Changing a nanobody against an FkbM family methyltransferase

The starting design was a nanobody (VHH) of 121 residues, modelled against an FkbM family methyltransferase from Streptosporangiaceae. All structures and binding outcomes here were computed, not measured. Numbering is sequential along each chain and follows no antibody scheme.

Target sequence: MTPGVALRSAVAGAMPLRWFGALIRAVYPRLDAELARAAEFVPRGGTAVDVGVWYGPWTAALRRLGCSVVAVEANPRLAALAAAAFPDVRVVSAAASDASGTARLWLPPGGRGAEATASLVHEAGEPVEVRTVTIDELGLSDVRFMKVDVEGHELAALRGAERTVRRDRPLLLVELETRHQDIALVIDLLAGWGYSGSVLTEGRWVPLERFDLAAHQAERAAEVARGFIPRLLRPGEEYVNMVLFRPRP

Starting binder: QVQLVESGGGSVQAGGSLRLSCAASGVTSSIVAMGWFRQAPGKQREFVAAIIVSNGTTYYADSVKGRFTITRDNAKNTMYLQMDSLKPEDTAVYYCNALAYISPKEFEYYWGQGTQVTVSS

Modelled complex:
Amino acid sequence: MTPGVALRSAVAGAMPLRWFGALIRAVYPRLDAELARAAEFVPRGGTAVDVGVWYGPWTAALRRLGCSVVAVEANPRLAALAAAAFPDVRVVSAAASDASGTARLWLPPGGRGAEATASLVHEAGEPVEVRTVTIDELGLSDVRFMKVDVEGHELAALRGAERTVRRDRPLLLVELETRHQDIALVIDLLAGWGYSGSVLTEGRWVPLERFDLAAHQAERAAEVARGFIPRLLRPGEEYVNMVLFRPRP
Amino acid sequence: QVQLVESGGGSVQAGGSLRLSCAASGVTSSIVAMGWFRQAPGKQREFVAAIIVSNGTTYYADSVKGRFTITRDNAKNTMYLQMDSLKPEDTAVYYCNALAYISPKEFEYYWGQGTQVTVSS
């Protein structure tokens, strides 16, 4: 019996959002391999864009590195949290997309981690209407770094950033999850803009051509889906879902 | 999975002190933070205090700041809540809580069964 479901979690909104956000900003840099090493690759100065802010662990790190940060977050409650946590950061409460307008954002009911805490503030099962913007319409300049992590909407977000990316040639850190989208479309788009990707695995940056990201994720998806904690029982094993794209010379 | 066992609850006069303990067992290497929550009769469960496993940073609800102290024994995976200057409004069932890291952006809470704290006038 796995039993033990009732034993393993109380979902749930027990911690106020501001405290959970502060907790995530404190612990996530140790848990997220790319974030832990951000100082090694993030360019100093200029503008850094954090698309898909969540509780702001990347925004916090980019500020500490001396970047002028622009944060784009579709979830209105997380956007408000970011604005309160980072009063010196321009927070855009909108979904980054390929066109300006509106869209429906479906927030998961209860769940795992920070979203479960946020869900207990009555977002479960209901869509919220949110504004969409393109990154290009934000009027940014001297963009040296952009993180794009929007739960499967990366292609649209990047298409809406084409002028900015072609102009400023920033480093791009992009979440690619096969469970959300055809990641080849994103890789091909960025290759067409003159970018090549690398993943961080076993402490080293490995060219994407030599790392089968889709196979890696497929193998791990089976383990995660079993509902037992096999990922936690295999020390040293990692889950790779972020790709660092660099402009070719 | 993670199991949590609280102890140290009881009855005390206003102004008194109690020390709660929470021992974690099971897959404890996944725990990134631990904390205490409480629930008074007829009220919603509310946050009391939390501590981050890796660096010992603490957070407190405004209602307990300066009176309660959360600490952790790294070697024993045991967390403590020292409760001083107790007031009748501190009367509640106190729940130990652990936050476990599962995968990128995925965390899971685990709860103890609770221990009663009663503060008499």
């Amino acid at each position: 019996m796995t039993p033990g479901v009732a034993l393993r979690s109380a979902v749930a909104g027990a911690m106020p959002l501001r405290w959970f956000g502060a907790l995530i900003r404190a612990v996530y840099p140790r848990l997220d391999a790319e974030l832990a090493r951000a100082a090694e690759f993030v360019p100093r100065g200029g503008t850094a864009v954090d698309v898909g802010v969540w509780y702001g662990p990347w925004t916090a790190a980019l500020r500490r590195l001396g970047c002028s940060v622009v944060a784009v977050e579709a979830n209105p409650r997380l956007a408000a949290l970011a604005a309160a946590a980072f009063p010196d950061v321009r927070v855009v409460s909108a979904a980054a997309s390929d066109a300006s307008g509106t869209a429906r954002l479906w927030l998961p009911p209860g769940g795992r981690g920070a979203e479960a805490t946020a869900s207990l503030v009555h977002e479960a099962g209901e869509p919220v209407e949110v504004r969409t913007v393109t990154i290009d319409e934000l009027g940014l300049s001297d963009v040296r770094f952009m993180k794009v992590d929007v739960e499967g909407h990366e292609l649209a977000a990047l298409r809406g950033a084409e002028r900015t990316v072609r102009r400023d040639r920033p480093l791009l850190l992009v979440e690619l999850e096969t469970r959300h989208q055809d990641i080849a479309l994103v890789i091909d788009l960025l290759a067409g803009w003159g970018y090549s990707g690398s993943v961080l695995t076993e402490g080293r940056w490995v060219p994407l051509e030599r790392f089968d990201l889709a196979a890696h994720q497929a193998e791990r998806a089976a383990e995660v889906a079993r509902g037992f904690i096999p990922r936690l029982l295999r020390p040293g094993e990692e889950y790779v879902n972020m790709v660092l794209f660099r402009p070719r010379p | 999975q993670v199991q949590l066992v609280e102890s140290g609850g009881g009855s005390v006069q206003a102004g008194g002190s109690l020390r709660l303990s929470c021992a974690a067992s099971g897959v404890t290497s996944s725990i990134v933070a631990m904390g205490w929550f409480r629930q008074a009769p007829g009220k919603q469960r509310e946050f009391v205090a939390a501590i981050i496993v890796s660096n010992g940073t603490t957070y407190y609800a405004d209602s307990v700041k300066g009176r309660f102290t959360i600490t952790r024994d790294n070697a024993k995976n045991t967390m403590y809540l020292q409760m001083d200057s107790l007031k009748p409004e501190d009367t509640a069932v106190y729940y130990c809580n652990a936050l476990a890291y599962i995968s990128p952006k995925e965390f899971e809470y685990y709860w103890g069964q609770g221990t009663q704290v009663t503060v008499s006038s």

The binder lay along a largely hydrophobic helical stretch of the target. Its framework residues F37 and F47 covered the area around target M15, while CDR2 met target W19, A22, L23, V27 and R30. CDR1 touched target L31 and L232. In CDR3, F107 sat among target I24, Y28, L31 and W54, and K105 formed salt bridges with target D149 and E151. Each step changed the best design so far, which I call the parent.

The first step was S29N+F107Y. S29, in CDR1, had no steady contact, while F107 occupied its hydrophobic pocket on the target. Incorporating the pair was predicted to reduce affinity sharply. The variant could not be placed reliably. A hydroxyl may be costly in that pocket, though this step could not separate the two changes.

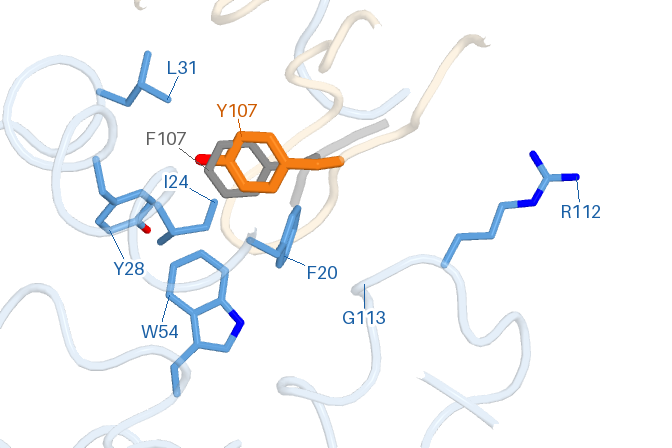
F107Y near target I24, Y28, L31 and W54, with the old side chain gray, the new one orange and target residues blue. Each close-up shows one of several predicted models, with close polar atoms joined by dashes; the text counts only contacts that most of the models share.

Next came Y59H+Y101K. Y59, in CDR2, lay against target W19, A22 and L23, and Y101, in CDR3, against target L31. This variant was predicted to bind far less tightly than the parent. Its position was uncertain, but a smaller polar ring and a charged amine would plausibly suit those nonpolar surfaces poorly.

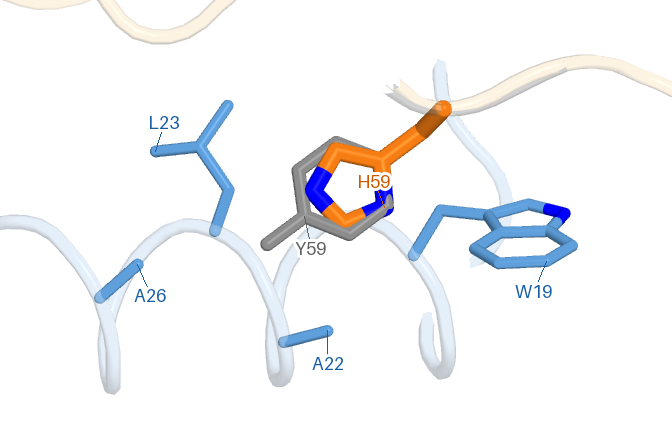
Y59H, overlaid on the parent's pose, near target W19, A22 and L23.

Y101I+K105M+F107W concentrated on CDR3. Y101 touched target L31 and F107 filled its pocket; K105, besides its salt bridges, rested on target W54 and made a backbone hydrogen bond to target Y28. For predicted binding, the combination was strongly detrimental. No dependable arrangement emerged. Methionine cannot pair with the target's acids, and tryptophan may have been too bulky.

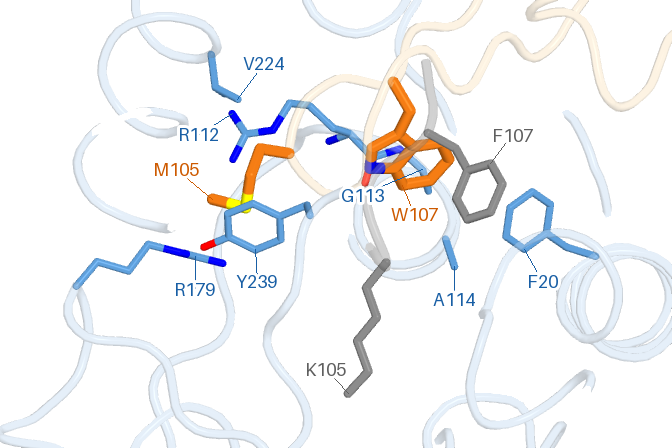
K105M and F107W, overlaid on the parent's pose, with target F20, R179 and Y239.

In S30D+Y101F+K105R, the old residues touched target L232, L31 and the D149/E151 pair, respectively. Computed binding went steeply downward. Again the model could not settle on a placement. Arginine keeps the charge but may not fit where lysine did; equally, aspartate may have been unwelcome beside the target's leucine.

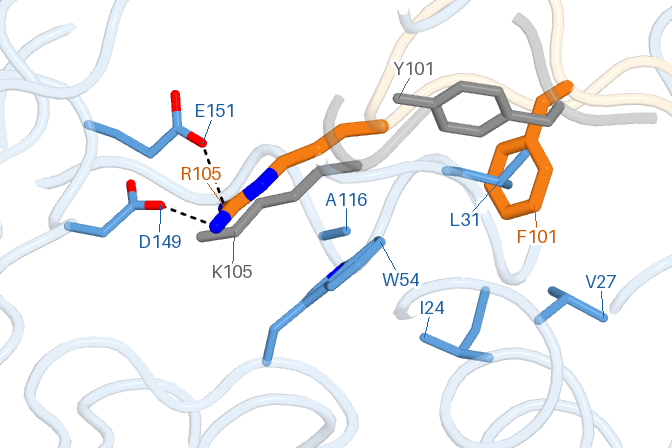
K105R and Y101F near target L31, W54, D149 and E151.

S54F+S103A replaced a CDR2 serine touching target R30 and a CDR3 serine with no steady partner. With these changes, engagement was expected to be greatly enhanced, and the variant became the parent. F54 spread across target A26, V27 and R30, while A103 grazed target F228 and R231. The binder shifted, bringing its Y101 against target Y28 and its W111 against target V11, while F37 left target M15. The ring's broader coverage of the helix is the likeliest explanation, although the alanine may have contributed.

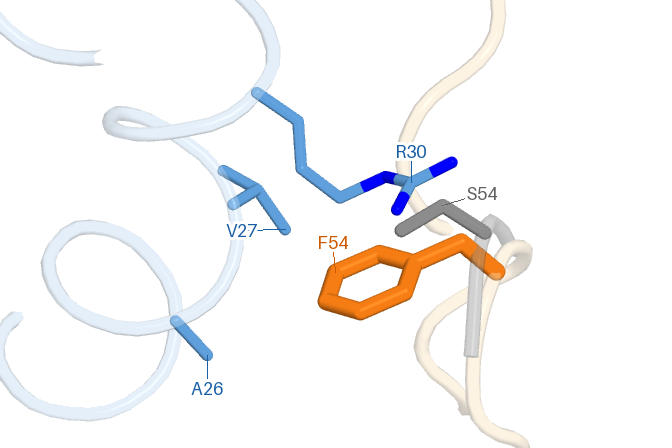
S54F beside target A26, V27 and R30.

A33L+E108V followed. A33, in CDR1, touched target L23, and E108, in CDR3, lay against target A6 and formed a salt bridge with target R8. Incorporating them was predicted to reduce affinity. L33 still reached only target L23, and V108 had no lasting contact, so the variant seemingly gave up an ion pair for nothing in return.

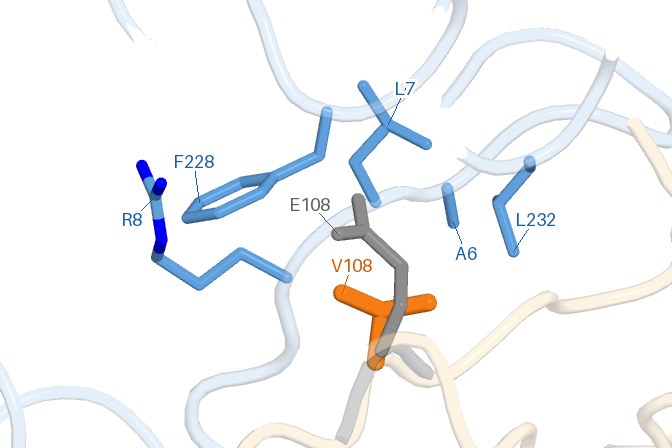
E108V with target A6, L7 and R8.

V32D+F54L changed a CDR1 valine resting on target L31 and the ring covering target A26, V27 and R30. The variant was modelled as binding much less tightly than the parent. D32 only brushed target V27, and L54 kept just target R30. The binder moved, and K105 lost its hydrogen bond to target Y28. A charge beside hydrophobic residues and reduced coverage of the helix could both have hurt.

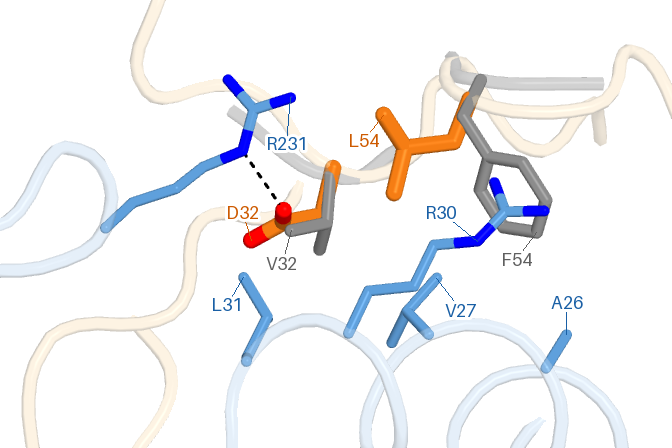
V32D and F54L near target A26, V27, R30 and L31.

A33E+Y101R altered the residue touching target L23 and the one touching target Y28 and L31. In the prediction, this was severely detrimental to binding. There was no trustworthy pose to inspect, but both changes put charges where nonpolar packing had been, which probably carried a desolvation cost.

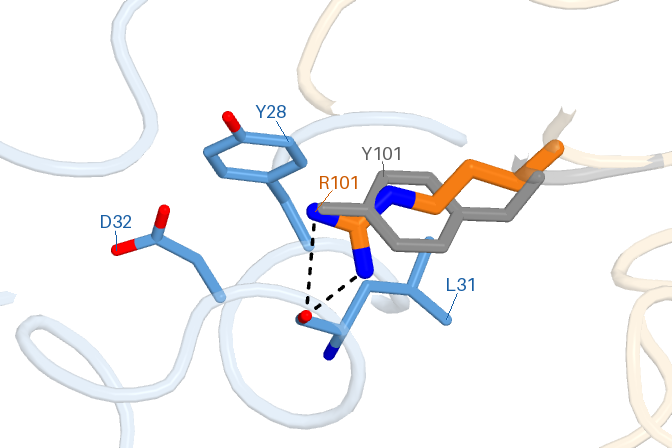
Y101R near target Y28, L31 and D32.

E106P+E108Q replaced two CDR3 glutamates, salt-bridged to target R179 and R8, respectively. Predicted binding fell a long way. P106 merely skimmed target R112 and G113, and Q108 target L7 and E115. As the binder shifted, K105 lost its contacts with target Y28 and W54. Both ion pairs had gone without good replacements, and proline may also have distorted the loop.

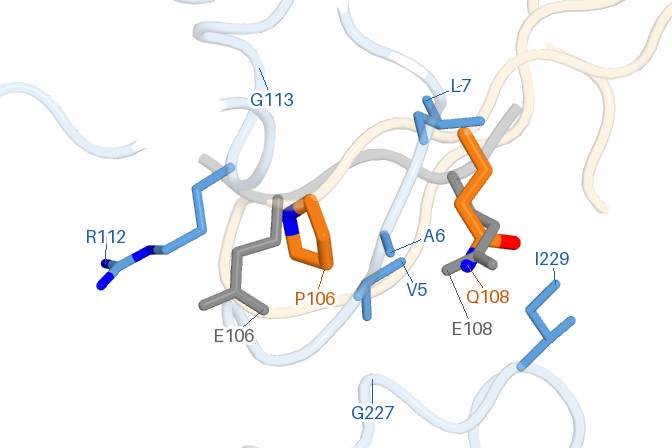
E108Q and E106P with target A6, L7, R112 and G113.

I102L+E106Q+E108Y changed the same salt-bridging glutamates, along with a CDR3 isoleucine touching target L232. Engagement was expected to be enhanced, and this variant became the parent. L102 nestled against target F228, R231 and L232, with a backbone hydrogen bond to R231. Q106 met target F228, and Y108 covered target I229 and L232. The binder shifted, bringing its Q1 onto target L233 and its V27 onto target P235, while giving up several contacts, including that of F54 with target A26. Together, the changes apparently traded the salt bridges for a better hold on this second hydrophobic patch.

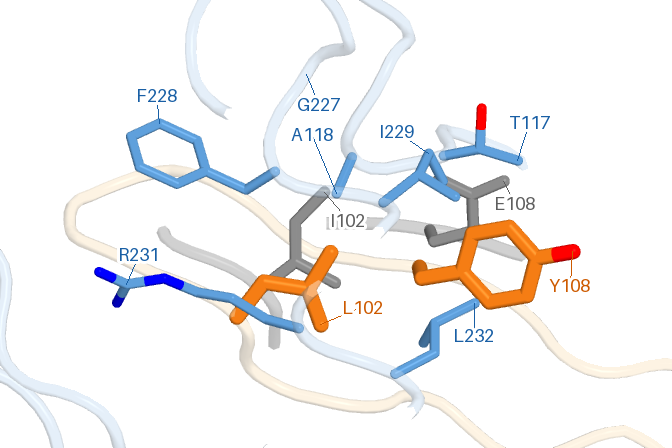
I102L and E108Y near target F228, I229, R231 and L232.

The next step was Y59F+Y109N+Y110I. Y59 lay on target M15, W19, A22 and L23; in CDR3, Y109 grazed target F20 and T117, and Y110 touched target L232. Incorporating these was predicted to leave affinity about the same, so the parent stayed. F59 kept all but target A22, N109 brushed target E115, and I110 had no steady partner. In the shifted pose L102 lost its hydrogen bond, but binder V32 and F54 gained target V27 and A26, respectively, perhaps offsetting the losses.

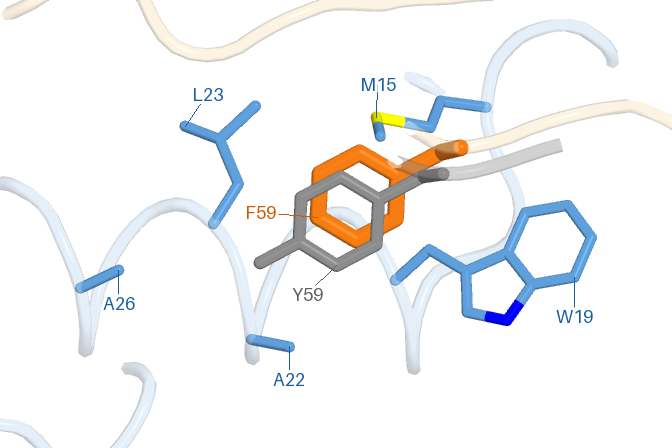
Y59F beside target M15, W19, A22 and L23.

S30L+F107Y changed the CDR1 serine touching target P235 and the ring held among target I24, Y28, L31 and W54. The variant was computed to bind far less tightly than the parent. L30 met target L232 instead, and Y107 retained only target I24 and W54. The binder's Q1 and V27 also left target L233 and P235. Either the hydroxyl or the larger CDR1 residue could have unseated it.

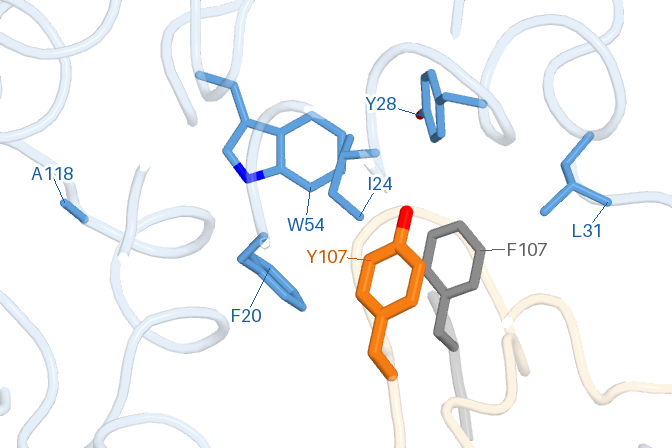
F107Y with target I24, Y28, L31 and W54.

L99F+F107L took a CDR3 leucine in light contact with target F20 and L23, together with the same pocket-filling ring. For modelled binding, the exchange was highly detrimental. F99 gained firmer contact with target M15, F20 and L23, but L107 reached only target I24, and the binder shifted. Extra packing at 99 probably could not make up for an underfilled pocket.

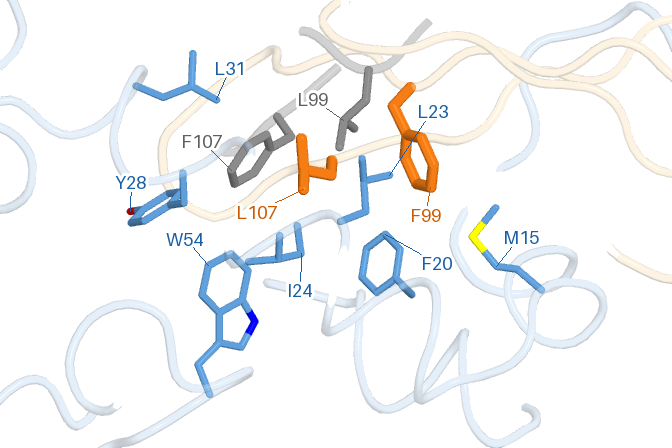
F107L and L99F near target M15, F20, L23, I24 and W54.

In Y109M+Y110E, the first tyrosine had skimmed target F20 and T117, and the second had rested on target L232. Computed binding dropped steeply. M109 settled against target W19 and F20, E110 found no stable contact, and the binder slid off target L233 and P235. Isoleucine at 110 had also lost the contact without such a penalty, so the added charge or the pull of M109 seems the likelier cause.

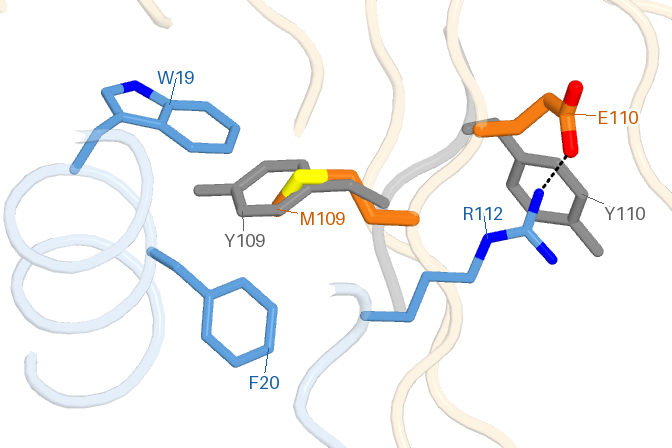
Y109M and Y110E, with the parent overlaid on the new pose, near target W19, F20 and R112.

F107Y+Y109D paired a change to the pocket-filling ring with one to the tyrosine grazing target F20 and T117. Engagement was expected to be badly impaired. Y107 kept the contacts with target I24, Y28, L31 and W54, while D109 just brushed target L7. The binder moved off target L233 and P235, and L102 lost its hydrogen bond. Every variant carrying Y107 had fared badly, perhaps from burying its hydroxyl, but the pocket contacts alone did not explain it.

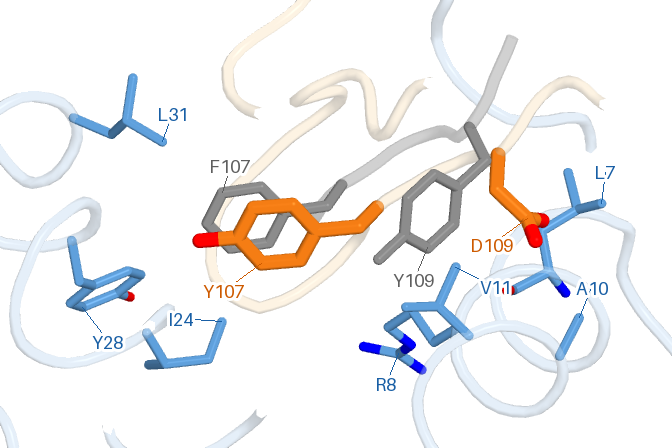
F107Y and Y109D with target L7, I24, Y28 and L31.

L99R+P104I changed two CDR3 residues, the leucine near target F20 and L23 and a proline lying on target Y239 and N241. Incorporating them was predicted to reduce affinity greatly. The complex could not be modelled with confidence. Arginine would bring charge to a hydrophobic face, and losing proline might loosen the loop that presents K105.

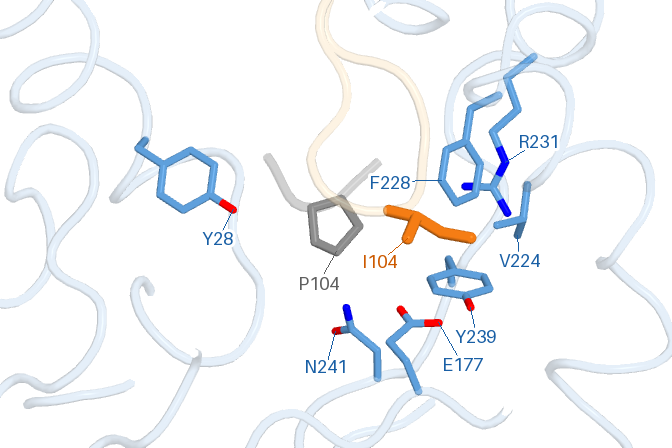
P104I, overlaid on the parent's pose, near target F228, Y239 and N241.

F54Y+Y108F+Y109F only added or removed hydroxyls. F54 touched target V27 and R30, Y108 covered target I229 and L232, and Y109 lightly met target F20 and T117. The variant was predicted to bind much less tightly than the parent. Y54 kept only target R30, F108 moved over to target A6, and F109 lay on target M15 and F20. The shifted binder also left target L233 and P235. Losing the second patch probably mattered, though which change drove it was unclear.

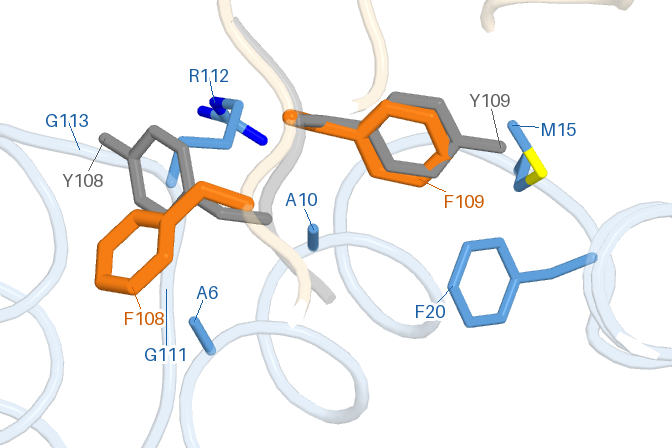
Y109F and Y108F, with the parent overlaid on the new pose, near target A6, M15 and F20.

The best design overall carried S54F+I102L+S103A+E106Q+E108Y. It was predicted to bind far better than the start, with a confidently modelled interface.

Final binder: QVQLVESGGGSVQAGGSLRLSCAASGVTSSIVAMGWFRQAPGKQREFVAAIIVFNGTTYYADSVKGRFTITRDNAKNTMYLQMDSLKPEDTAVYYCNALAYLAPKQFYYYWGQGTQVTVSS

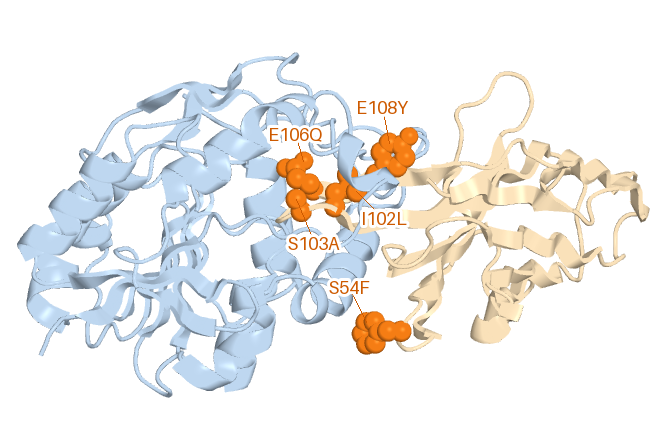
The final complex, with the target pale blue, the binder pale orange and side chains that differ from the start as orange spheres.

The predictions favor a binder that holds two hydrophobic patches at once. Along the target's A14 to L31 stretch, they favor binder F37 and F47, an aromatic ring at 59, nonpolar V32, Y101, and phenylalanine at 54 and 107. On the patch from target F228 to P235, they favor binder L102, a small A103, neutral Q106 and Y108, supported by Q1 and V27. Binder P104 and K105 are best retained, the lysine pairing with target D149 and E151.

Because changes always came in groups, these preferences are inferences. The predictions argue against new charges facing the hydrophobic helix, against tyrosine, tryptophan or leucine at binder 107, and against giving up salt bridges without gaining packing in return. Added bulk or hydrophobic contact at binder 99 or 109 did not pay in variants that slipped on the second patch.